# Minibinder substitutions against a Paenibacillus DUF5405 protein

A lone tryptophan sits near one end of the mostly helical binding site on this DUF5405 domain-containing protein from Paenibacillus. The design facing it is a 93-residue minibinder. All structures and binding effects described here are computed, and none has been measured.

Target sequence: MKVEIEPNLFIESDTHGYQVVKYTGYRFDKKLNRDVETYNVLANFQTVKGCAKWISLSLKVKESTAATLKELVQDVKRIEKYIENKINF

Starting binder: SEEFFEKAVEMLEEVDKEKDEKKQKEKLKKALDFAADYQSPAKKKEVKELAKGQGFLAILAMAKRTFLILAKQYGVSPEIEKRFDEAIPRILQ

Co-folded model of the target and the binder:
């Protein structure tokens, strides 16, 4: 399973559960003598919901400019719905 | 302030250990109340009102924001900061 949340940001299944993966481009691999895709594994969870919650809290809320707790709560609601729409379709 | 941060992180670690969703949410609200009260009684009152009817993630976001504000204001040991940073992903499992 591989679900795109945003450009280069995915939730992917692996042997042990699910990963939040950010793709960063390509690099030349001297040992393989070819370009290989580069990426960072940002987090691991047992469920897709865990991945979604982590993206919401650790990536999207971090980008929030909310100055008050009330604004923060409103942003969390908006972000949760945004992420859920990406996964449930 | 070291005693505060130690207790606050312990409360978050207890949220992680709680398996019942309703009890886990209540423990998280208590952790938020504890941190907000350290800022001021007025902030504690504010978070109690804002937390009414909110989902788990919104309450966790408020707790994280409150902790980070206090950590920036007073400083926190790397050990406590690491425990805080590790607890958040575990709670989200």
């Amino acid at each position: 399973m591989k679900v795109e949340i945003e450009p280069n940001l995915f939730i992917e299944s692996d042997t042990h559960g699910y990963q939040v993966v950010k793709y960063t481009g390509y690099r030349f691999d001297k040992k393989l003598n070819r370009d290989v895709e580069t990426y960072n594994v940002l987090a691991n969870f047992q469920t897709v919901k865990g991945c979604a919650k982590w993206i919401s809290l650790s990536l999207k809320v971090k980008e929030s400019t909310a100055a008050t707790l009330k604004e923060l709560v409103q942003d969390v609601k908006r972000i949760e719905k945004y992420i859920e729409n990406k996964i449930n379709f | 302030s070291e005693e505060f941060f130690e207790k606050a992180v312990e409360m978050l670690e207890e949220v992680d250990k709680e398996k019942d969703e309703k009890k886990q949410k209540e423990k998280l609200k208590k952790a938020l109340d504890f941190a907000a009260d350290y800022q001021s009684p007025a902030k504690k009152k504010e978070v109690k009102e804002l937390a009414k009817g909110q989902g788990f993630l919104a309450i966790l976001a408020m707790a994280k924001r409150t902790f980070l504000i206090l950590a920036k204001q007073y400083g926190v040991s790397p050990e406590i900061e690491k425990r805080f940073d590790e607890a958040i992903p575990r709670i989200l499992q």

Each variant is compared with the template, the best design so far, and replaces it only if predicted to bind better. Substitutions are always in the binder.

## Leu57Phe + Pro89Lys

Binder Leu57, in helix 4, packs against target Lys53, Leu57, Val76 and Glu80, while Pro89, in helix 5, grazes target Phe45 and Trp54. The variant is predicted to bind worse. The phenylalanine adds target Ser56 and the lysine rests on Trp54, but binder Gln54 and Ala61 lose their packing. These mixed changes do not clearly explain the result.

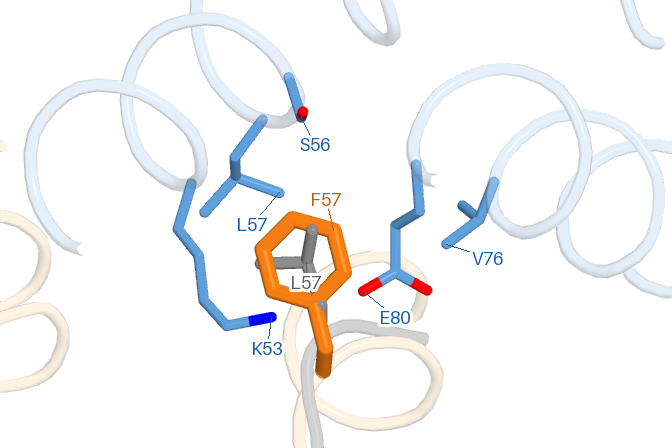
Leu57Phe beside target Lys53, Ser56, Leu57, Val76 and Glu80, with the old side chain gray, the new one orange and target residues blue. Each close-up shows one of several predicted models, with close polar atoms joined by dashes; the text goes by what most predictions agree on, which may be fewer bonds.

## Glu46Tyr + Ile88Tyr

Glu46, in helix 3, and Ile88, in helix 5, only brush target Leu69 and Leu57, respectively. The pair is predicted to impair binding greatly. Tyr46 hardly reaches target Lys70, Tyr88 finds no stable partner, and binder Leu92 leaves target Phe45. The rings may add bulk where they cannot pack.

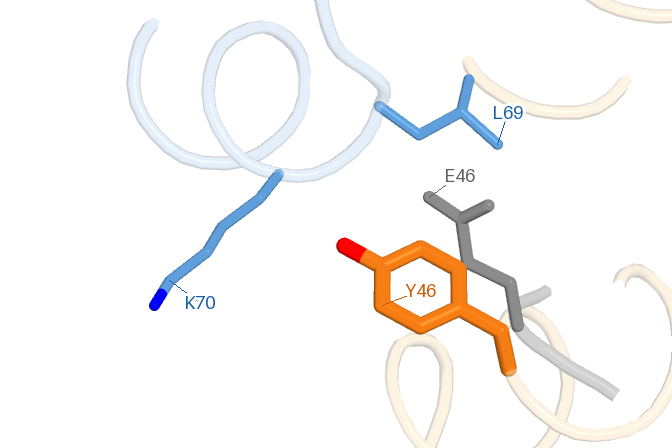
Glu46Tyr with target Leu69 and Lys70.

## Leu50Phe + Gln54Pro + Leu57Tyr

Leu50, in helix 3, lies against target Leu69 and Lys70, loop residue Gln54 against target Val73, and binder Leu57 against the patch around target Val76. Predicted binding is far worse, and no reliable pose emerges. Two larger side chains and a backbone-restricting proline could each disturb the fit.

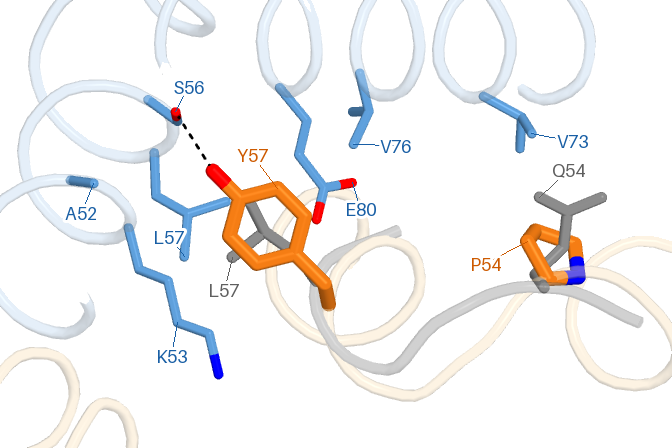
Leu57Tyr and Gln54Pro with target residues including Lys53, Leu57, Val73 and Val76.

## Leu57Phe + Lys64Gln + Leu68Asp

All three positions lie in helix 4. Binder Leu57 covers the target's Val76 patch, Lys64 skims target Leu57 and Ser58, and Leu68 has no lasting contact. This combination is predicted to improve binding and becomes the template.

Phe57 again adds target Ser56. Gln64 hydrogen-bonds to the backbone of target Leu57 and packs on target Lys62, which forms a salt bridge with Asp68. Binder Arg65 gains hydrogen bonds to the backbone of target Val61 and Ser64. Removing a positive charge near Lys62 and supplying a negative one plausibly helps, although no substitution is tested alone.

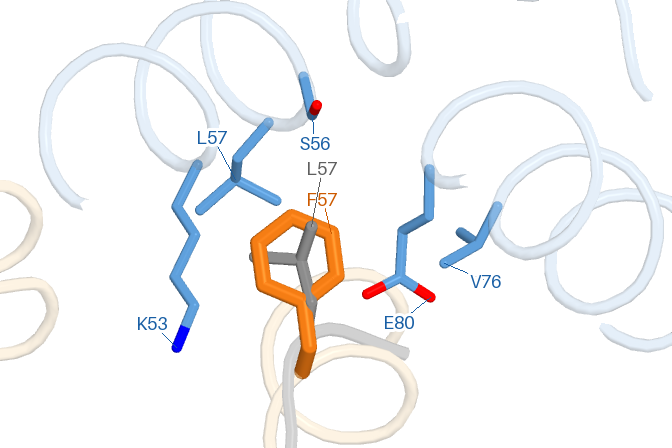
Leu57Phe among target Lys53, Ser56, Leu57, Val76 and Glu80.

## Phe57Asn + Gln64Asn

Phe57 spans the target from Lys53 to Glu80, and Gln64 holds target Leu57 and Lys62. With asparagine at both positions, the design is predicted to bind much worse. Asn57 hydrogen-bonds to target Glu80 but gives up most of the ring's packing. Asn64 has no consistent contact, and the salt bridge from binder Asp68 disappears. Both replacements are probably too short.

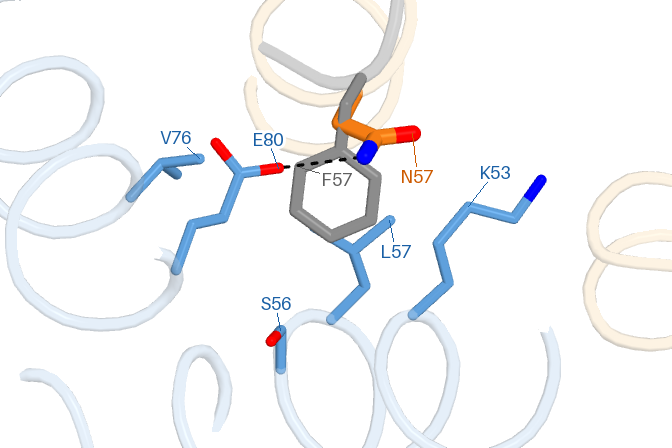
Phe57Asn with target Lys53, Ser56, Leu57, Val76 and Glu80.

## Val47Ala + Pro89Lys

Val47, in helix 3, makes slight contact with target Leu69, and Pro89 now packs on target Trp54. The variant is predicted to bind better, so both substitutions carry forward. Ala47 and Lys89 keep those same partners, while binder Gln54 and Ile88 gain packing on target Val73 and Leu57, respectively.

Replacing a proline may let helix 5 settle more comfortably. However, Pro89Lys also appears in the earlier unfavorable pairing with Leu57Phe, so any benefit may depend on context or come from Val47Ala.

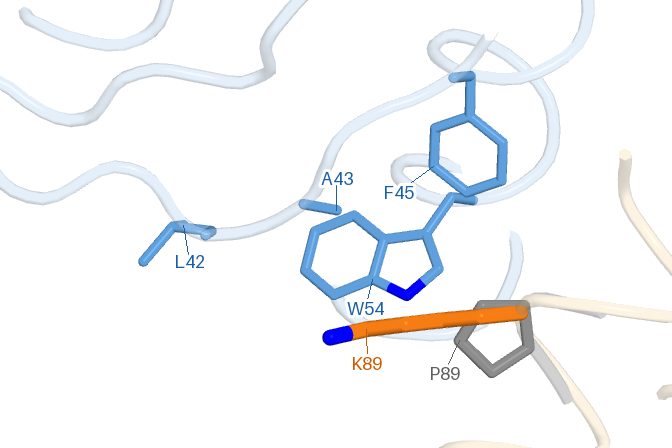
Pro89Lys near target Leu42, Ala43, Phe45 and Trp54.

## Glu46Gln + Ala58Glu

Glu46 lightly touches target Thr68 and Leu69, and Ala58, in helix 4, just reaches target Val76. Predicted binding is essentially unchanged, and the template stays. Gln46 loses contact. Glu58 packs on target Val73 and Lys77 but approaches target Glu80, so repulsion may cancel the added packing.

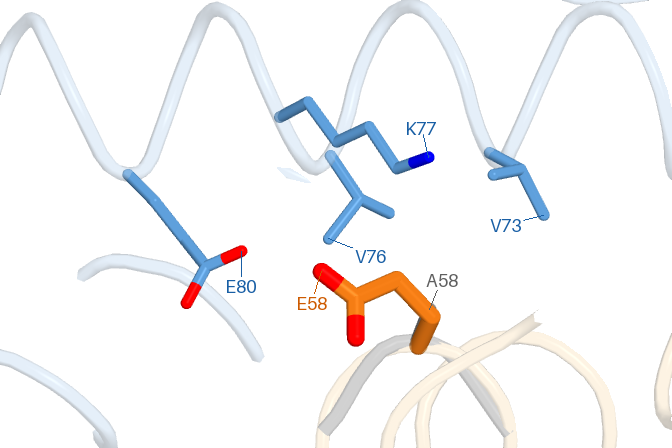
Ala58Glu beside target Val73, Val76, Lys77 and Glu80.

## Arg65Val + Thr66Tyr + Asp68Glu

Arg65 hydrogen-bonds to the backbone of target Val61, Ser64 and Ala66 and packs on target Leu69 and Leu72. Thr66 grazes that same Leu69, and Asp68 pairs with target Lys62. These substitutions are predicted to impair binding severely. Tyr66 packs on Leu69 and Glu68 keeps the salt bridge, but Val65 retains only Leu72. The likely cost is the arginine's hydrogen bonding, which a valine side chain cannot supply.

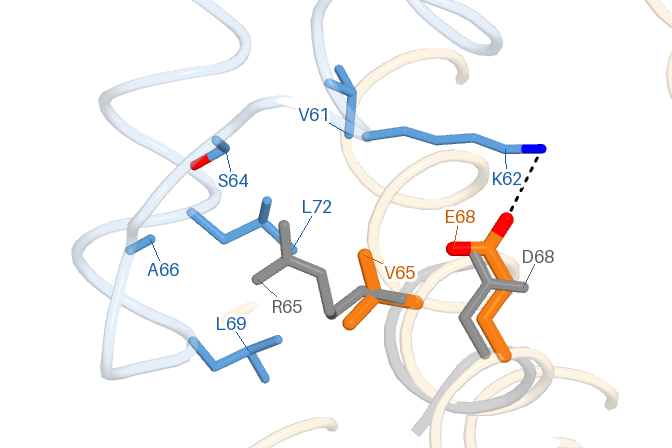
Arg65Val and Asp68Glu with target Val61, Lys62, Ser64, Ala66, Leu69 and Leu72.

## Arg65Leu + Asp68Glu

Arg65 again starts out bonded to the target backbone, and Asp68 to target Lys62. Here too the design is predicted to bind far worse. Leu65 touches only target Leu72, and although Glu68 preserves the salt bridge, binder Gln64 loses its packing on Lys62. A larger hydrophobic residue seems no substitute for arginine, though the longer acid, present in both variants, may share the blame.

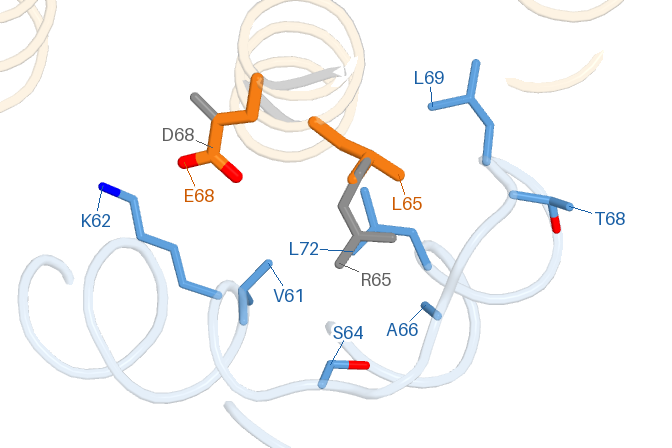
Arg65Leu and Asp68Glu with target Val61, Lys62, Ser64, Ala66, Leu69 and Leu72.

## Gln64Met + Arg65Asn + Leu92Tyr

Gln64 and Arg65 both hydrogen-bond to the target backbone, while Leu92, in helix 5, lies on target Lys53 and Trp54. The result is a large predicted loss of binding. Tyr92 adds packing on target Phe45 and Leu57 and a hydrogen bond to target Ser58. However, Met64 and Asn65 make none of the backbone bonds, which probably outweighs that gain.

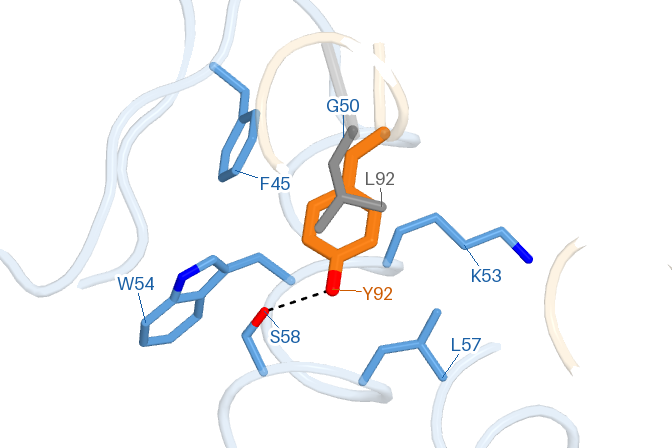
Leu92Tyr among target Phe45, Lys53, Trp54, Leu57 and Ser58.

## Gln54Lys + Leu92Met

Binder Gln54 rests on target Val73, and Leu92 on target Lys53 and Trp54. The pair is predicted to bind much worse. Both replacements keep their partners, and Met92 adds target Leu57. Elsewhere, binder Leu50 leaves Val73 and the terminal Gln93 loses its hydrogen bond to the backbone of target Asn44. The contacts do not readily account for so large a drop.

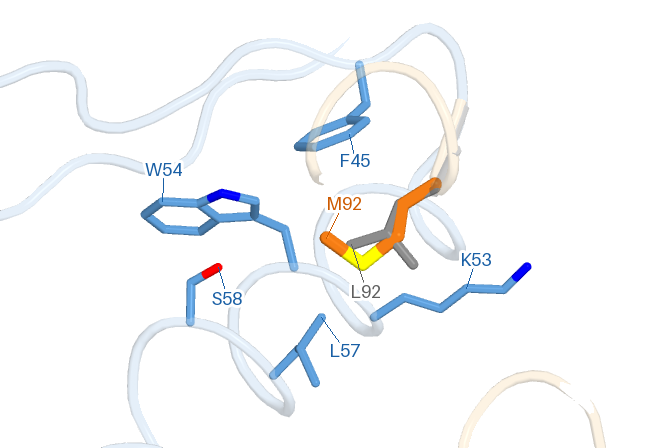
Leu92Met with target Phe45, Lys53, Trp54, Leu57 and Ser58.

## Glu46Gly + Gln64His + Leu92Asn

Glu46 is at the fringe near target Thr68, Gln64 bonds to the backbone of target Leu57, and Leu92 covers target Lys53 and Trp54. Together, the changes are predicted to impair binding sharply. Gly46 has no stable contact, His64 loses the hydrogen bond, and the binder's Asp68 salt bridge breaks. Both Asn92 and binder Lys89 come off Trp54, suggesting that a small polar residue at 92 suits the indole ring poorly.

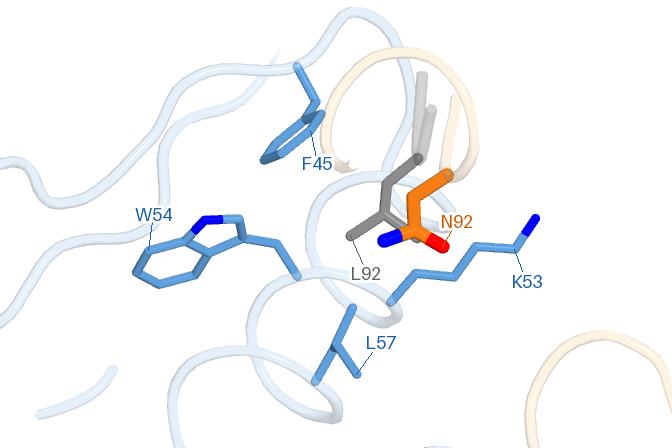
Leu92Asn near target Phe45, Lys53, Trp54 and Leu57.

## Leu50Phe + Phe57Ala + Arg65Asn

Leu50 packs on target Leu69, Lys70 and Val73, Phe57 covers the target's Val76 patch, and Arg65 grips the backbone around target Ser64. The variant is predicted to bind far worse, and its placement on the target is uncertain. Disturbing three anchors together probably leaves too little to hold it.

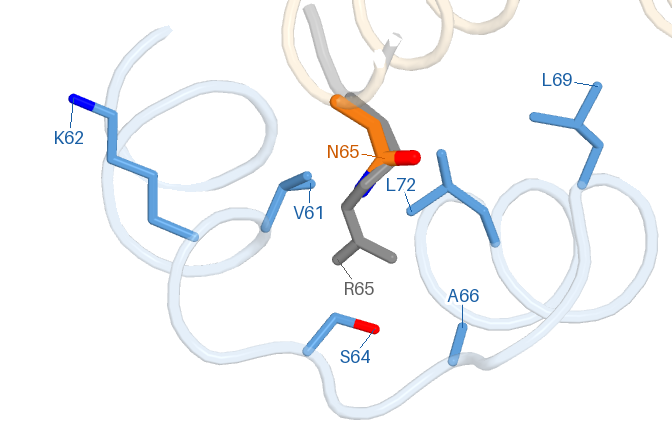
Arg65Asn with target Val61, Lys62, Ser64, Ala66, Leu69 and Leu72.

## Arg65Lys + Asp85Glu + Gln93Asn

Arg65 bonds to the backbone around target Ser64, and Asp85, in helix 5, brushes target Lys62. Gln93 packs on target Phe45 and bonds to the backbone of target Asn44. The set is predicted to impair binding. Glu85 loses contact, and Asn93 bonds to the backbone of target Gln46 instead. Lys65 keeps the charge but only packs on target Leu72, suggesting that arginine's broad guanidinium group matters beyond its charge.

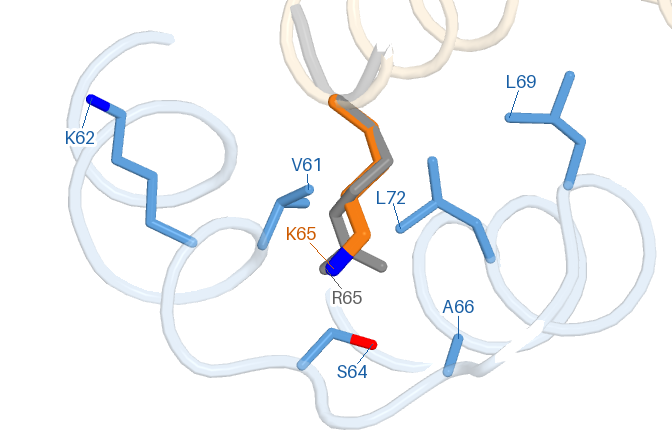
Arg65Lys with target Val61, Lys62, Ser64, Ala66, Leu69 and Leu72.

## Leu50Tyr + Leu92Ile

Leu50 contacts target Leu69, Lys70 and Val73, and Leu92 contacts target Lys53 and Trp54. This variant is predicted to bind worse. Ile92 adds target Phe45, but Tyr50 keeps only Lys70. Binder Glu46 engages Leu69 as Arg65 leaves it, and binder Gln93 loses its backbone bond. The tyrosine may be too bulky to sit between Leu69 and Val73.

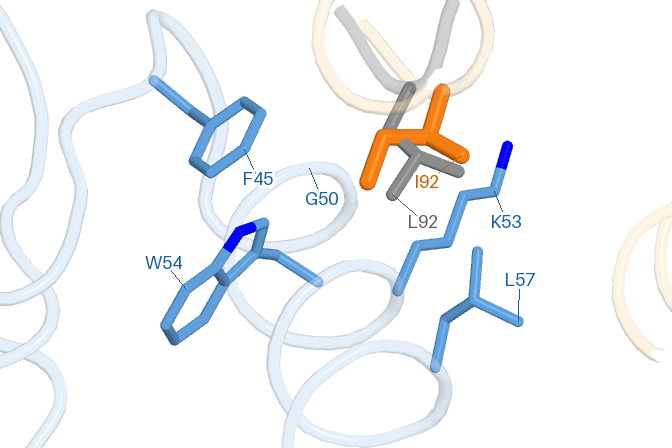
Leu92Ile beside target Phe45, Lys53, Trp54 and Leu57.

## Gln64Arg + Ile88Leu + Lys89Val

Gln64 touches target Leu57 and Lys62, Ile88 packs on the same leucine, and Lys89 lies on target Trp54. These substitutions are predicted to impair binding. Leu88 keeps its partner, and Val89 shifts to target Phe45. Arg64 loses the backbone hydrogen bond and brings a positive charge close to Lys62, whose salt bridge with binder Asp68 disappears. Repulsion is a plausible cause.

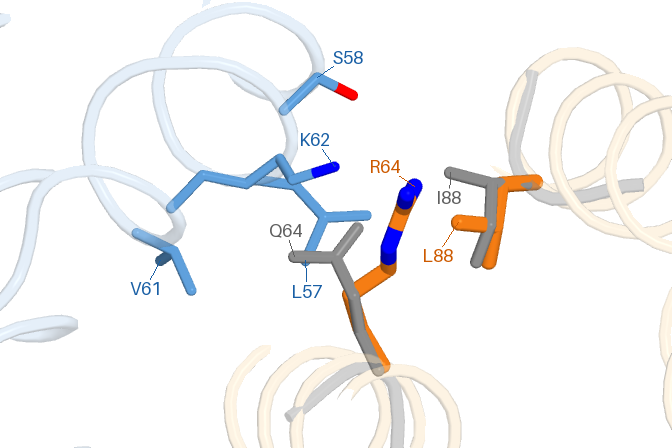
Gln64Arg and Ile88Leu with target Leu57, Ser58, Val61 and Lys62.

## The resulting design

The best design carries Val47Ala + Leu57Phe + Lys64Gln + Leu68Asp + Pro89Lys. It is predicted to bind far better than the starting binder, with a confidently modelled interface.

Final binder: SEEFFEKAVEMLEEVDKEKDEKKQKEKLKKALDFAADYQSPAKKKEAKELAKGQGFFAILAMAQRTFDILAKQYGVSPEIEKRFDEAIKRILQ

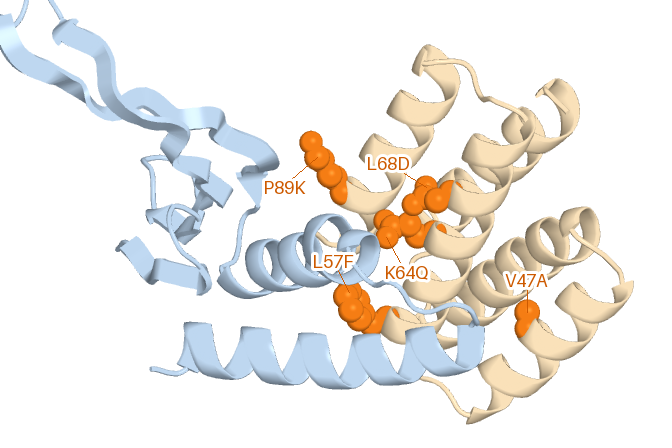
The final complex, with the target pale blue, the binder pale orange and side chains that differ from the start shown as orange spheres.

## What this target wants

These preferences are inferred from substitutions made in groups. The predictions favor a polar cluster on binder helix 4: Arg65 to bond with the backbone of target Val61, Ser64 and Ala66, neutral Gln64 for the backbone of target Leu57, and Asp68 opposite target Lys62.

Around that cluster, they favor nonpolar packing. Binder Phe57 covers target Leu57 and Val76, supported by Leu60 and Ile88 on the leucine. Binder Leu50 and Met62 cover target Leu69 and Val73. At the far end, binder Lys89 and Leu92 lie on target Trp54, and Gln93 bonds to the backbone of target Asn44.

The predictions argue against replacing Arg65 or Leu92, aromatic rings at binder position 50, small residues at 57 and positive charge at 64. Extra contacts at one position repeatedly fail to improve predicted binding when established hydrogen bonds are lost elsewhere.